Scientist: The target is an Smr domain-containing protein from Chloroflexota, possibly just one domain of it: MPYQNPQKSNLFKKMSVPNEIHLRRDKVVPAIERLKTYIEDAKNAGMKEIRVIHGRAGSGDMRRAVHELLTVHTEVENFYSAPPAEGGPGATIAVLTISPHS

The starting design is a 94-residue minibinder: PSKKEKEKILEEVILDLDDMLGEPPGSKEAKRIRKIILKKAKALEEVLKELGGTSVYAKKAEEIVKRIRKKGELDHEDAEELFKLLEKVAKEAQ

The predicted pose of the binder on its target:
Amino acid sequence: MPYQNPQKSNLFKKMSVPNEIHLRRDKVVPAIERLKTYIEDAKNAGMKEIRVIHGRAGSGDMRRAVHELLTVHTEVENFYSAPPAEGGPGATIAVLTISPHS
Amino acid sequence: PSKKEKEKILEEVILDLDDMLGEPPGSKEAKRIRKIILKKAKALEEVLKELGGTSVYAKKAEEIVKRIRKKGELDHEDAEELFKLLEKVAKEAQ
Repeated sequence: MPYQNPQKSNLFKKMSVPNEIHLRRDKVVPAIERLKTYIEDAKNAGMKEIRVIHGRAGSGDMRRAVHELLTVHTEVENFYSAPPAEGGPGATIAVLTISPHS
Repeated sequence: PSKKEKEKILEEVILDLDDMLGEPPGSKEAKRIRKIILKKAKALEEVLKELGGTSVYAKKAEEIVKRIRKKGELDHEDAEELFKLLEKVAKEAQ
């Protein structure tokens, strides 16, 4: 999609970073790579939390992979399962770190 | 429907339910996905009826699908139950 969602390297990137990322129906490995890029974009846009929509299909493989990434990601302070009104067990809220001091 | 077509119907509805369950109840997006699922409900019921002779989960799922087709409604509670049953049906097919 060349210009409907210009999330990388152009003038509108920081104005168009969404507060959520959708990973359902994706293969796990490419989805995790997309998530890594999204976290960097969200952090650079100054967002303090993000919603990761991963679903529960396939016995939770995507959910597990997302949680594994969020556990070790240096820009993620903590994360928790979304409350039911925000997607429940099919979504995760990740709290991003405050910008480094120096 | 062929075995491949039956598996496709199961997979599509499982993913649609997963999409719906990932949206807030009553949201515009949940309602849109519900309509998509309801359009597939007749085909899904036919698949489940065929599998119900050998799968308790398919039989239970069929009963839910019949109810939602009759009512024309699918709330998150029914979607959750149906999702769990259909994942078990799909696992049995593997």

How does it sit on the target?

Colleague: It has no reliably predicted placement. All the structures and outcomes here are computed, so experiments might show something different.

Scientist: What happens in the binder with glutamate in place of Asp18, alanine in place of Pro24 and isoleucine in place of Phe83?

Colleague: They lie in helix 1, the following loop and helix 4, respectively, with no assignable contacts. The variant is predicted to be deleterious, so the start remains the working design. Neither has a dependable pose to explain the difference.

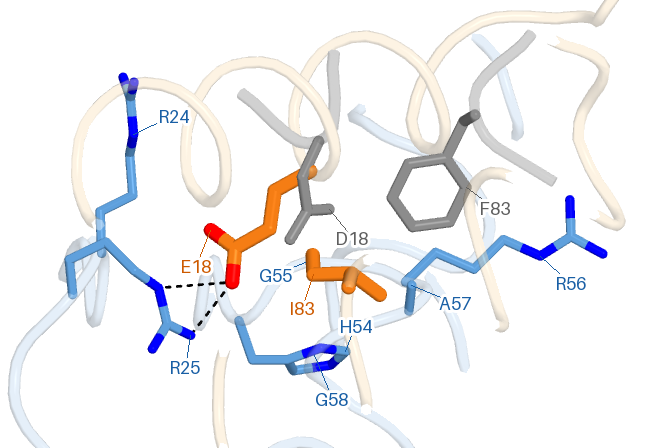
Glutamate at binder position 18 and isoleucine at 83 near target Arg24 and Arg56, with old side chains gray, new ones orange and target residues blue. The close-ups each come from a single predicted structure, whose polar contacts are dashed; some don't hold up in repeat predictions, and the text doesn't count them.

Scientist: What about tyrosine in place of both Glu12 and Asp16 in helix 1, with serine in place of loop residue Glu23?

Colleague: Again, the old residues have no assignable contacts. The modelled interface improves greatly, and this becomes the working design. Tyr16 lies against target Arg25 and hydrogen-bonds to it, Ser23 hydrogen-bonds to target Glu20 and His22, and Tyr12 finds no consistent partner. An aromatic ring suits arginine's flat face, and serine may relieve repulsion from Glu20, but their contributions cannot be separated.

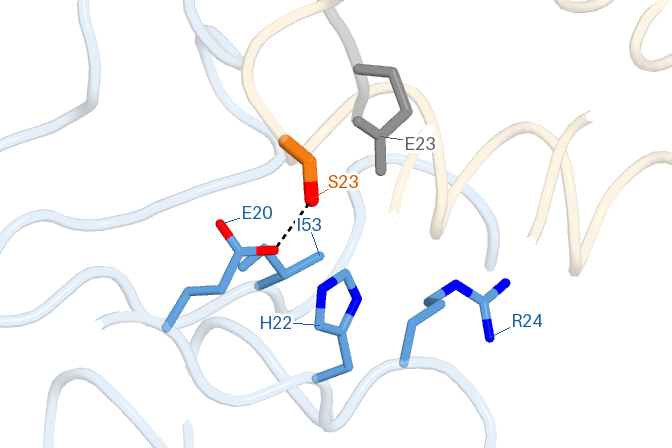
Serine in place of Glu23, near target Glu20 and His22.

Scientist: And aspartate in place of Tyr16, valine in place of Asp19 and asparagine in place of Ser27?

Colleague: Tyr16 holds target Arg25. Asp19, in helix 1, salt-bridges that arginine, hydrogen-bonds to target His22 and touches Arg24. Loop residue Ser27 grazes target Glu20. The variant is predicted to bind far more weakly. Its placement becomes uncertain, plausibly because Arg25 loses two partners.

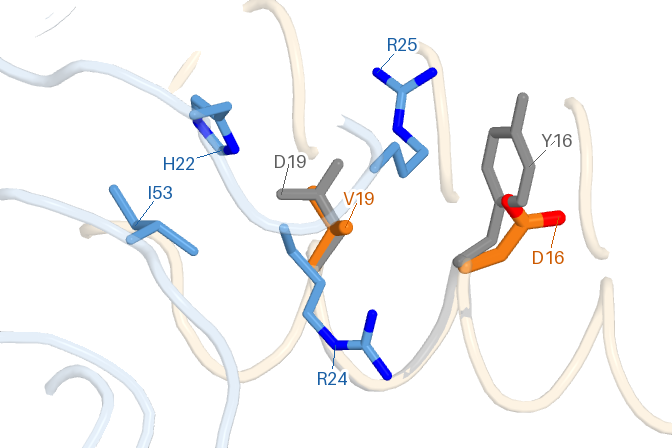
Binder Asp16 and Val19, overlaid on the earlier pose near target His22 and Arg25.

Scientist: How about glutamate in place of Leu15, aspartate in place of Tyr16 and leucine in place of Glu29?

Colleague: Leu15 rests against target Arg24 and Arg25, beside the binder's Tyr16, while Glu29 in helix 2 touches target His22. The modelled interface deteriorates sharply. No clear pose remains, suggesting that acids near these arginines cannot simply replace the lost packing.

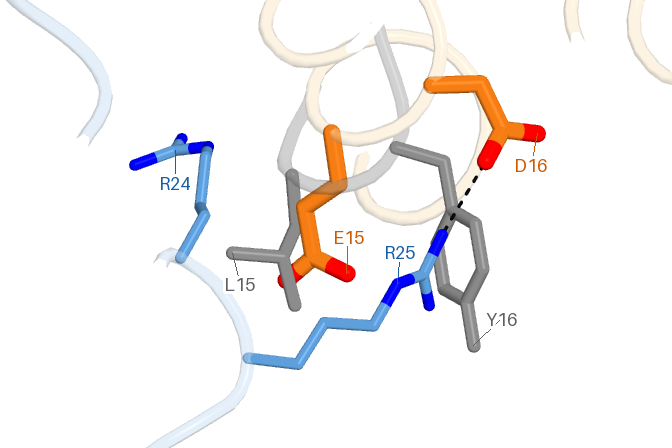
Binder Glu15 and Asp16 beside target Arg24 and Arg25.

Scientist: What of valine in place of Leu15 and proline in place of Gly22?

Colleague: Leu15 touches those two arginines, and loop residue Gly22 only skims the target around Ile53 and Gly87. This pair is predicted to be beneficial, and both are kept. Val15 retains the arginine contacts, Pro22 nestles against target Ile53, Gly87 and Gly90, and binder Asp19 gains a backbone hydrogen bond to target His22. Proline may fill a shallow space and stiffen the loop, though valine could contribute too.

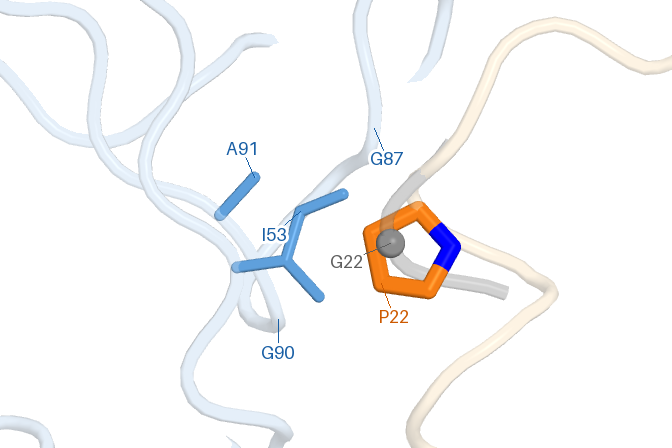
Proline in place of Gly22, near target Ile53, Gly87 and Gly90.

Scientist: Suppose there is arginine in place of both Tyr16 and Asp18?

Colleague: Tyr16 partners target Arg25. Asp18 salt-bridges target Arg24, fits against Gly55 and hydrogen-bonds to the backbone of Arg56 and Ala57. Predicted binding is much weaker. The binder has no settled position, probably because two positive charges now face an arginine-rich surface.

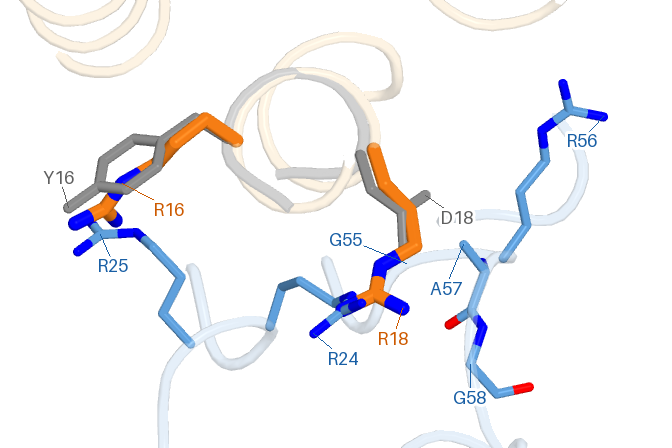
Binder Arg16 and Arg18, overlaid on the earlier pose near target Arg24, Arg25 and Arg56.

Scientist: And leucine in place of both Asp19 and Pro22?

Colleague: Asp19 engages target His22, Arg24 and Arg25, while Pro22 covers target Ile53. The variant is predicted to be strongly deleterious, with no reliable pose. Leucine offers neither aspartate's polar bonds nor proline's rigidity, and either loss could matter.

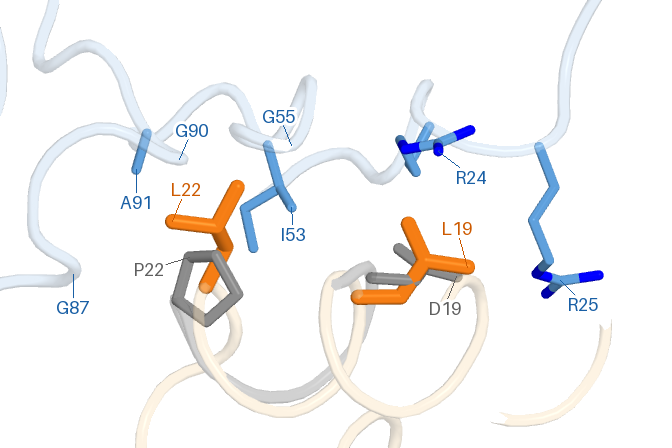
Binder Leu19 and Leu22, overlaid on the earlier pose near target Arg25 and Ile53.

Scientist: What about isoleucine in place of Asp19 and histidine in place of Ser27?

Colleague: Asp19 has those same partners, and Ser27 now hydrogen-bonds to target Glu20. The modelled interface deteriorates greatly. The placement is unresolved, perhaps because isoleucine's side chain cannot bond to target His22 or Arg25, although the histidine may also interfere.

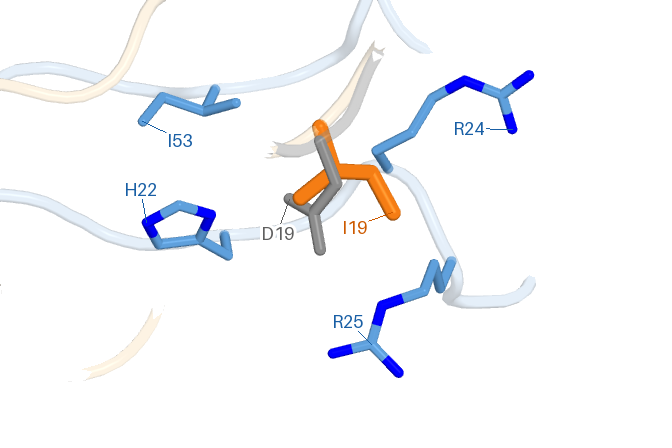
Isoleucine in place of Asp19, overlaid on the earlier pose near target His22 and Arg25.

Scientist: How about alanine in place of Arg34 and leucine in place of Ala93?

Colleague: These sit in helices 2 and 4, without persistent target contacts. The variant is predicted to bind more tightly and becomes the working design. The new residues have no regular partners either, so contacts do not explain the gain.

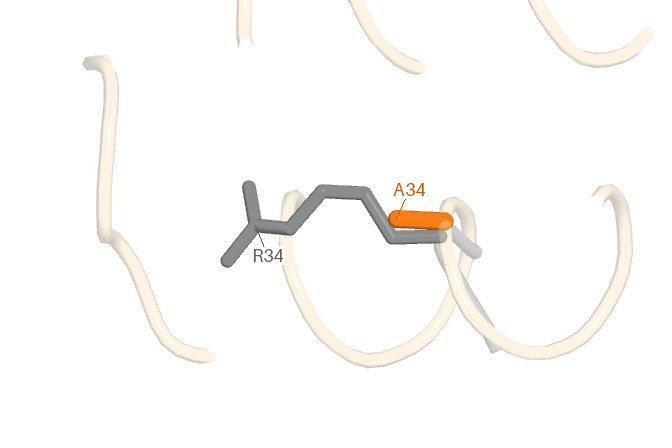
Alanine in place of Arg34, with no target residue close enough to draw.

Scientist: And aspartate in place of Tyr16 with glutamine in place of Asp19?

Colleague: Both old residues bond to target Arg25, and Asp19 also to target His22. This is predicted to be highly deleterious, leaving no defined pose. Glutamine is polar but longer and uncharged, and an acid at 16 apparently cannot compensate.

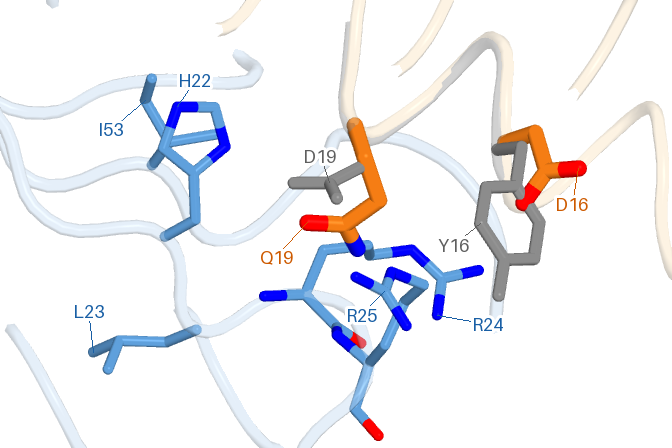
Binder Asp16 and Gln19, overlaid on the earlier pose near target His22 and Arg25.

Scientist: What happens with glutamate in place of Pro22 and glutamine in place of Ser23?

Colleague: Pro22 lies on the target's Ile53 patch, and Ser23 bonds to target Glu20 and His22. The modelled interface deteriorates severely. No dependable placement emerges, so long, flexible side chains may fit this loop poorly.

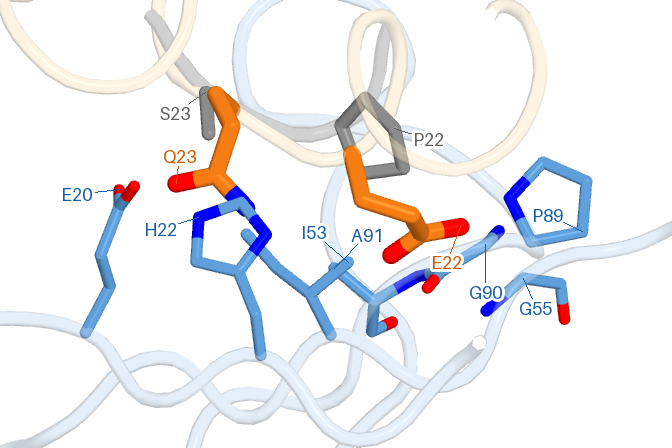
Binder Glu22 and Gln23, overlaid on the earlier pose near target Glu20, His22 and Ile53.

Scientist: What of glutamine in place of Tyr16 and tryptophan in place of Phe83?

Colleague: Tyr16 meets target Arg25, and Phe83 leans on target Arg56 and Ala57. The variant is predicted to bind far more weakly, and its pose is unclear. Losing one ring, enlarging the other, or both could be responsible.

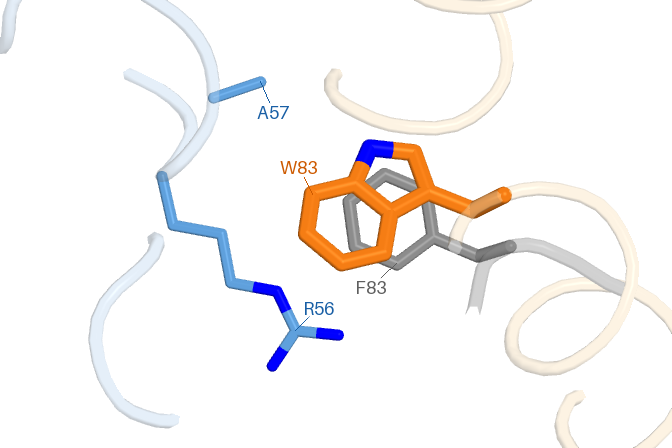
Tryptophan in place of Phe83, beside target Arg56 and Ala57.

Scientist: And tryptophan in place of both Asp18 and Glu80?

Colleague: Asp18 bonds to target Arg24 and the backbone around Arg56, while Glu80 in helix 4 salt-bridges that same Arg56. The pair is predicted to be strongly deleterious. There is no clear docking, plausibly because bulky rings remove both salt bridges and crowd the target loop.

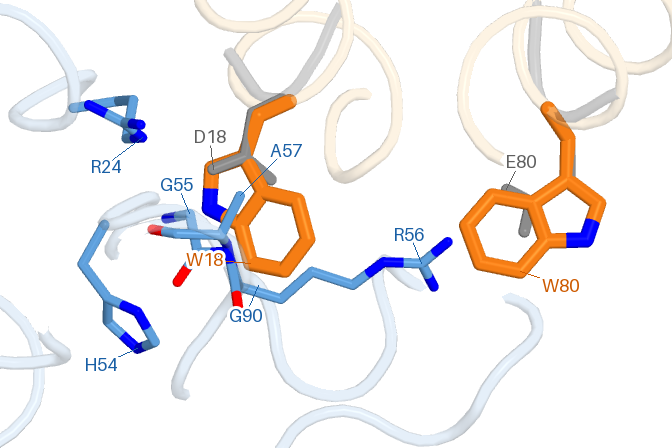
Binder Trp18 and Trp80, overlaid on the earlier pose near target Arg24 and Arg56.

Scientist: How about glutamate in place of Phe83 and aspartate in place of Glu87?

Colleague: Phe83 covers target Arg56 and Ala57, and Glu87, one helical turn along, only brushes that alanine. The modelled interface deteriorates greatly, losing its defined pose. Added charge near Arg56 seems a poor exchange for aromatic packing, though neither substitution is isolated.

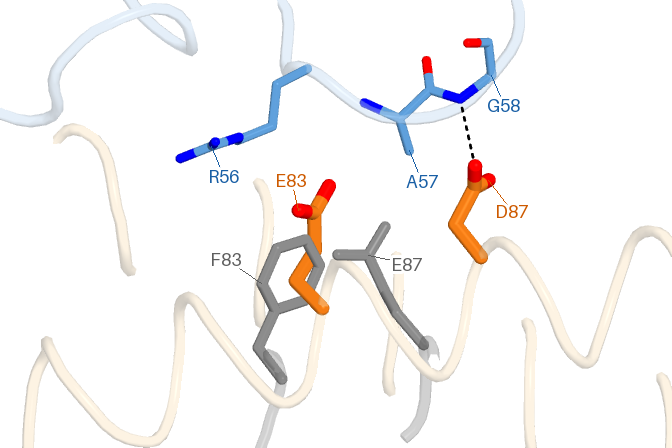
Binder Glu83 and Asp87 near target Arg56, Ala57 and Gly58.

Scientist: Suppose there is glutamate in place of both Asp18 and Pro22?

Colleague: Asp18 bonds to target Arg24, Arg56 and Ala57, and Pro22 touches target Ile53. Much weaker binding is predicted, with uncertain placement. Position 18 keeps its charge, so the extra length may spoil the backbone bonds, or losing proline may be enough.

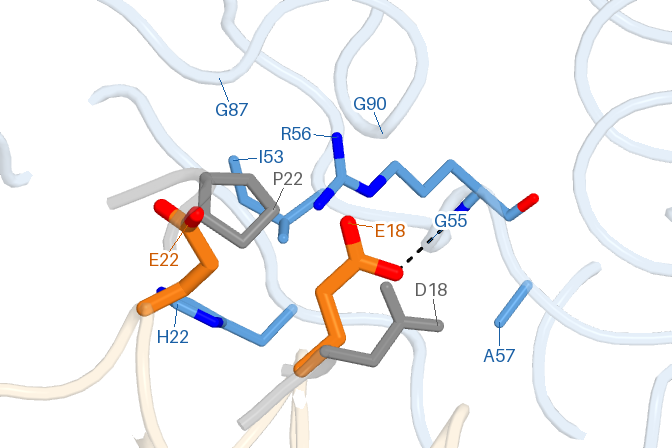
Binder Glu18 and Glu22 near target Ile53, Arg56 and Ala57.

Scientist: What about lysine in place of Tyr16 and tyrosine in place of Ile33?

Colleague: Tyr16 rests on target Arg25, and Ile33 in helix 2 just reaches target His22. The variant is predicted to be highly deleterious. It finds no reliable position: lysine may repel Arg25, and the new tyrosine may crowd His22.

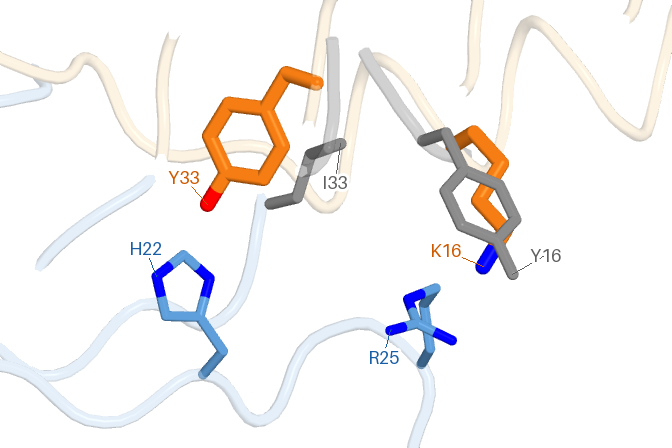
Binder Lys16 and Tyr33, overlaid on the earlier pose near target His22 and Arg25.

Scientist: And isoleucine in place of Asp19 with valine in place of Phe83?

Colleague: Asp19 bonds to target His22 and Arg25, while Phe83 contacts target Arg56 and Ala57. The modelled interface deteriorates sharply. The pose is unresolved, presumably because polar bonds and packing surface are lost together.

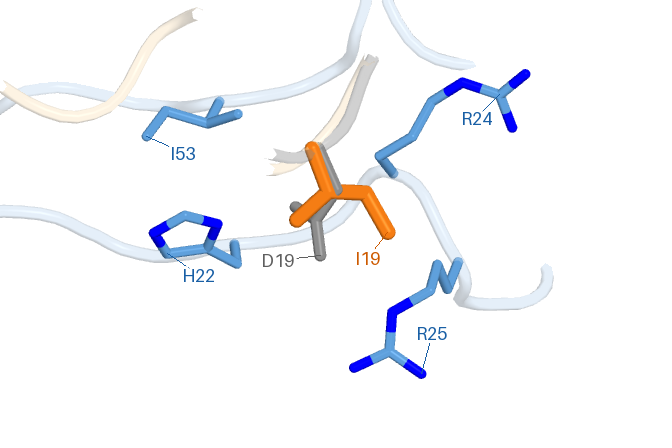
Isoleucine in place of Asp19, overlaid on the earlier pose near target His22, Arg24 and Arg25.

Scientist: What of glutamate in place of Ile36 and lysine in place of Glu46?

Colleague: Both lie in helix 2, with no lasting target contact. The pair is predicted to be beneficial and joins the working design. Neither new residue consistently touches the target, leaving the gain unexplained.

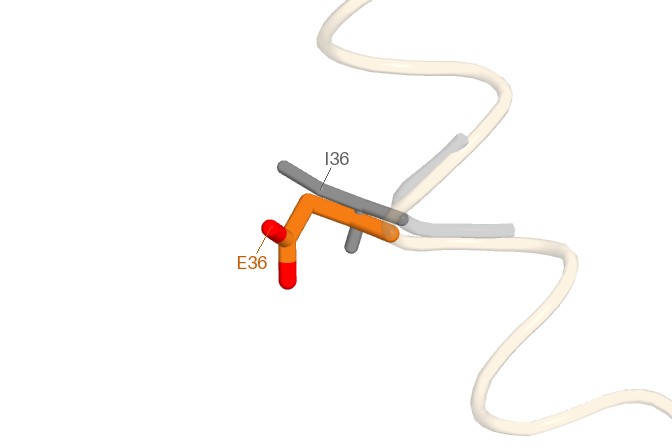
Glutamate in place of Ile36, with no target residue close enough to draw.

Scientist: Which design comes out best overall?

Colleague: This one: PSKKEKEKILEYVIVYLDDMLPSPPGSKEAKRIAKEILKKAKALEKVLKELGGTSVYAKKAEEIVKRIRKKGELDHEDAEELFKLLEKVAKELQ

It carries Tyr12, Val15, Tyr16, Pro22, Ser23, Ala34, Glu36, Lys46 and Leu93. Its interface is confidently modelled, and it is predicted to bind far more tightly than the start.

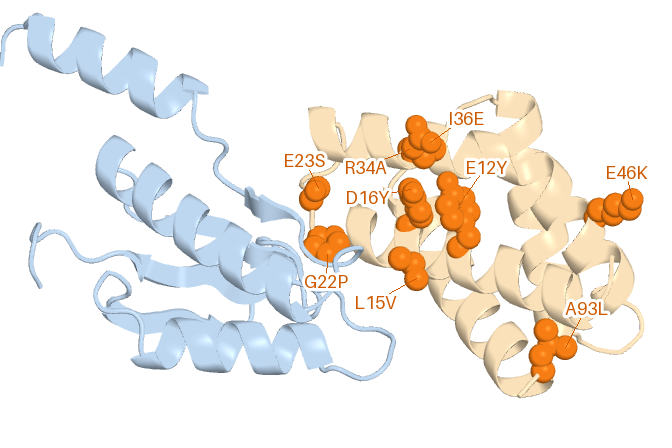
The final complex, with the target pale blue, the binder pale orange and side chains differing from the start as orange spheres.

Scientist: So what does this target want from a binder?

Colleague: The predictions favor short acids and close packing around its arginines. In binder helix 1, that means aspartate at 18 for target Arg24 and the Arg56–Ala57 backbone, aspartate at 19 for target His22 and Arg25, tyrosine at 16 against Arg25, and an aliphatic residue such as valine at 15.

In the binder loop, they favor proline at 22 against target Ile53 and a small hydrogen-bonding serine at 23 for target Glu20 and His22. Binder Pro24 and Glu29 add packing against target Arg51 and His22, respectively. From helix 4, glutamate at 80 and phenylalanine at 83 meet target Arg56.

They disfavor positive charges facing the arginines, hydrophobic or longer replacements for the aspartates, long side chains at 22 and 23, and losing or resizing the rings at 16 and 83. Since every variant combines substitutions, these preferences for individual positions remain inferences.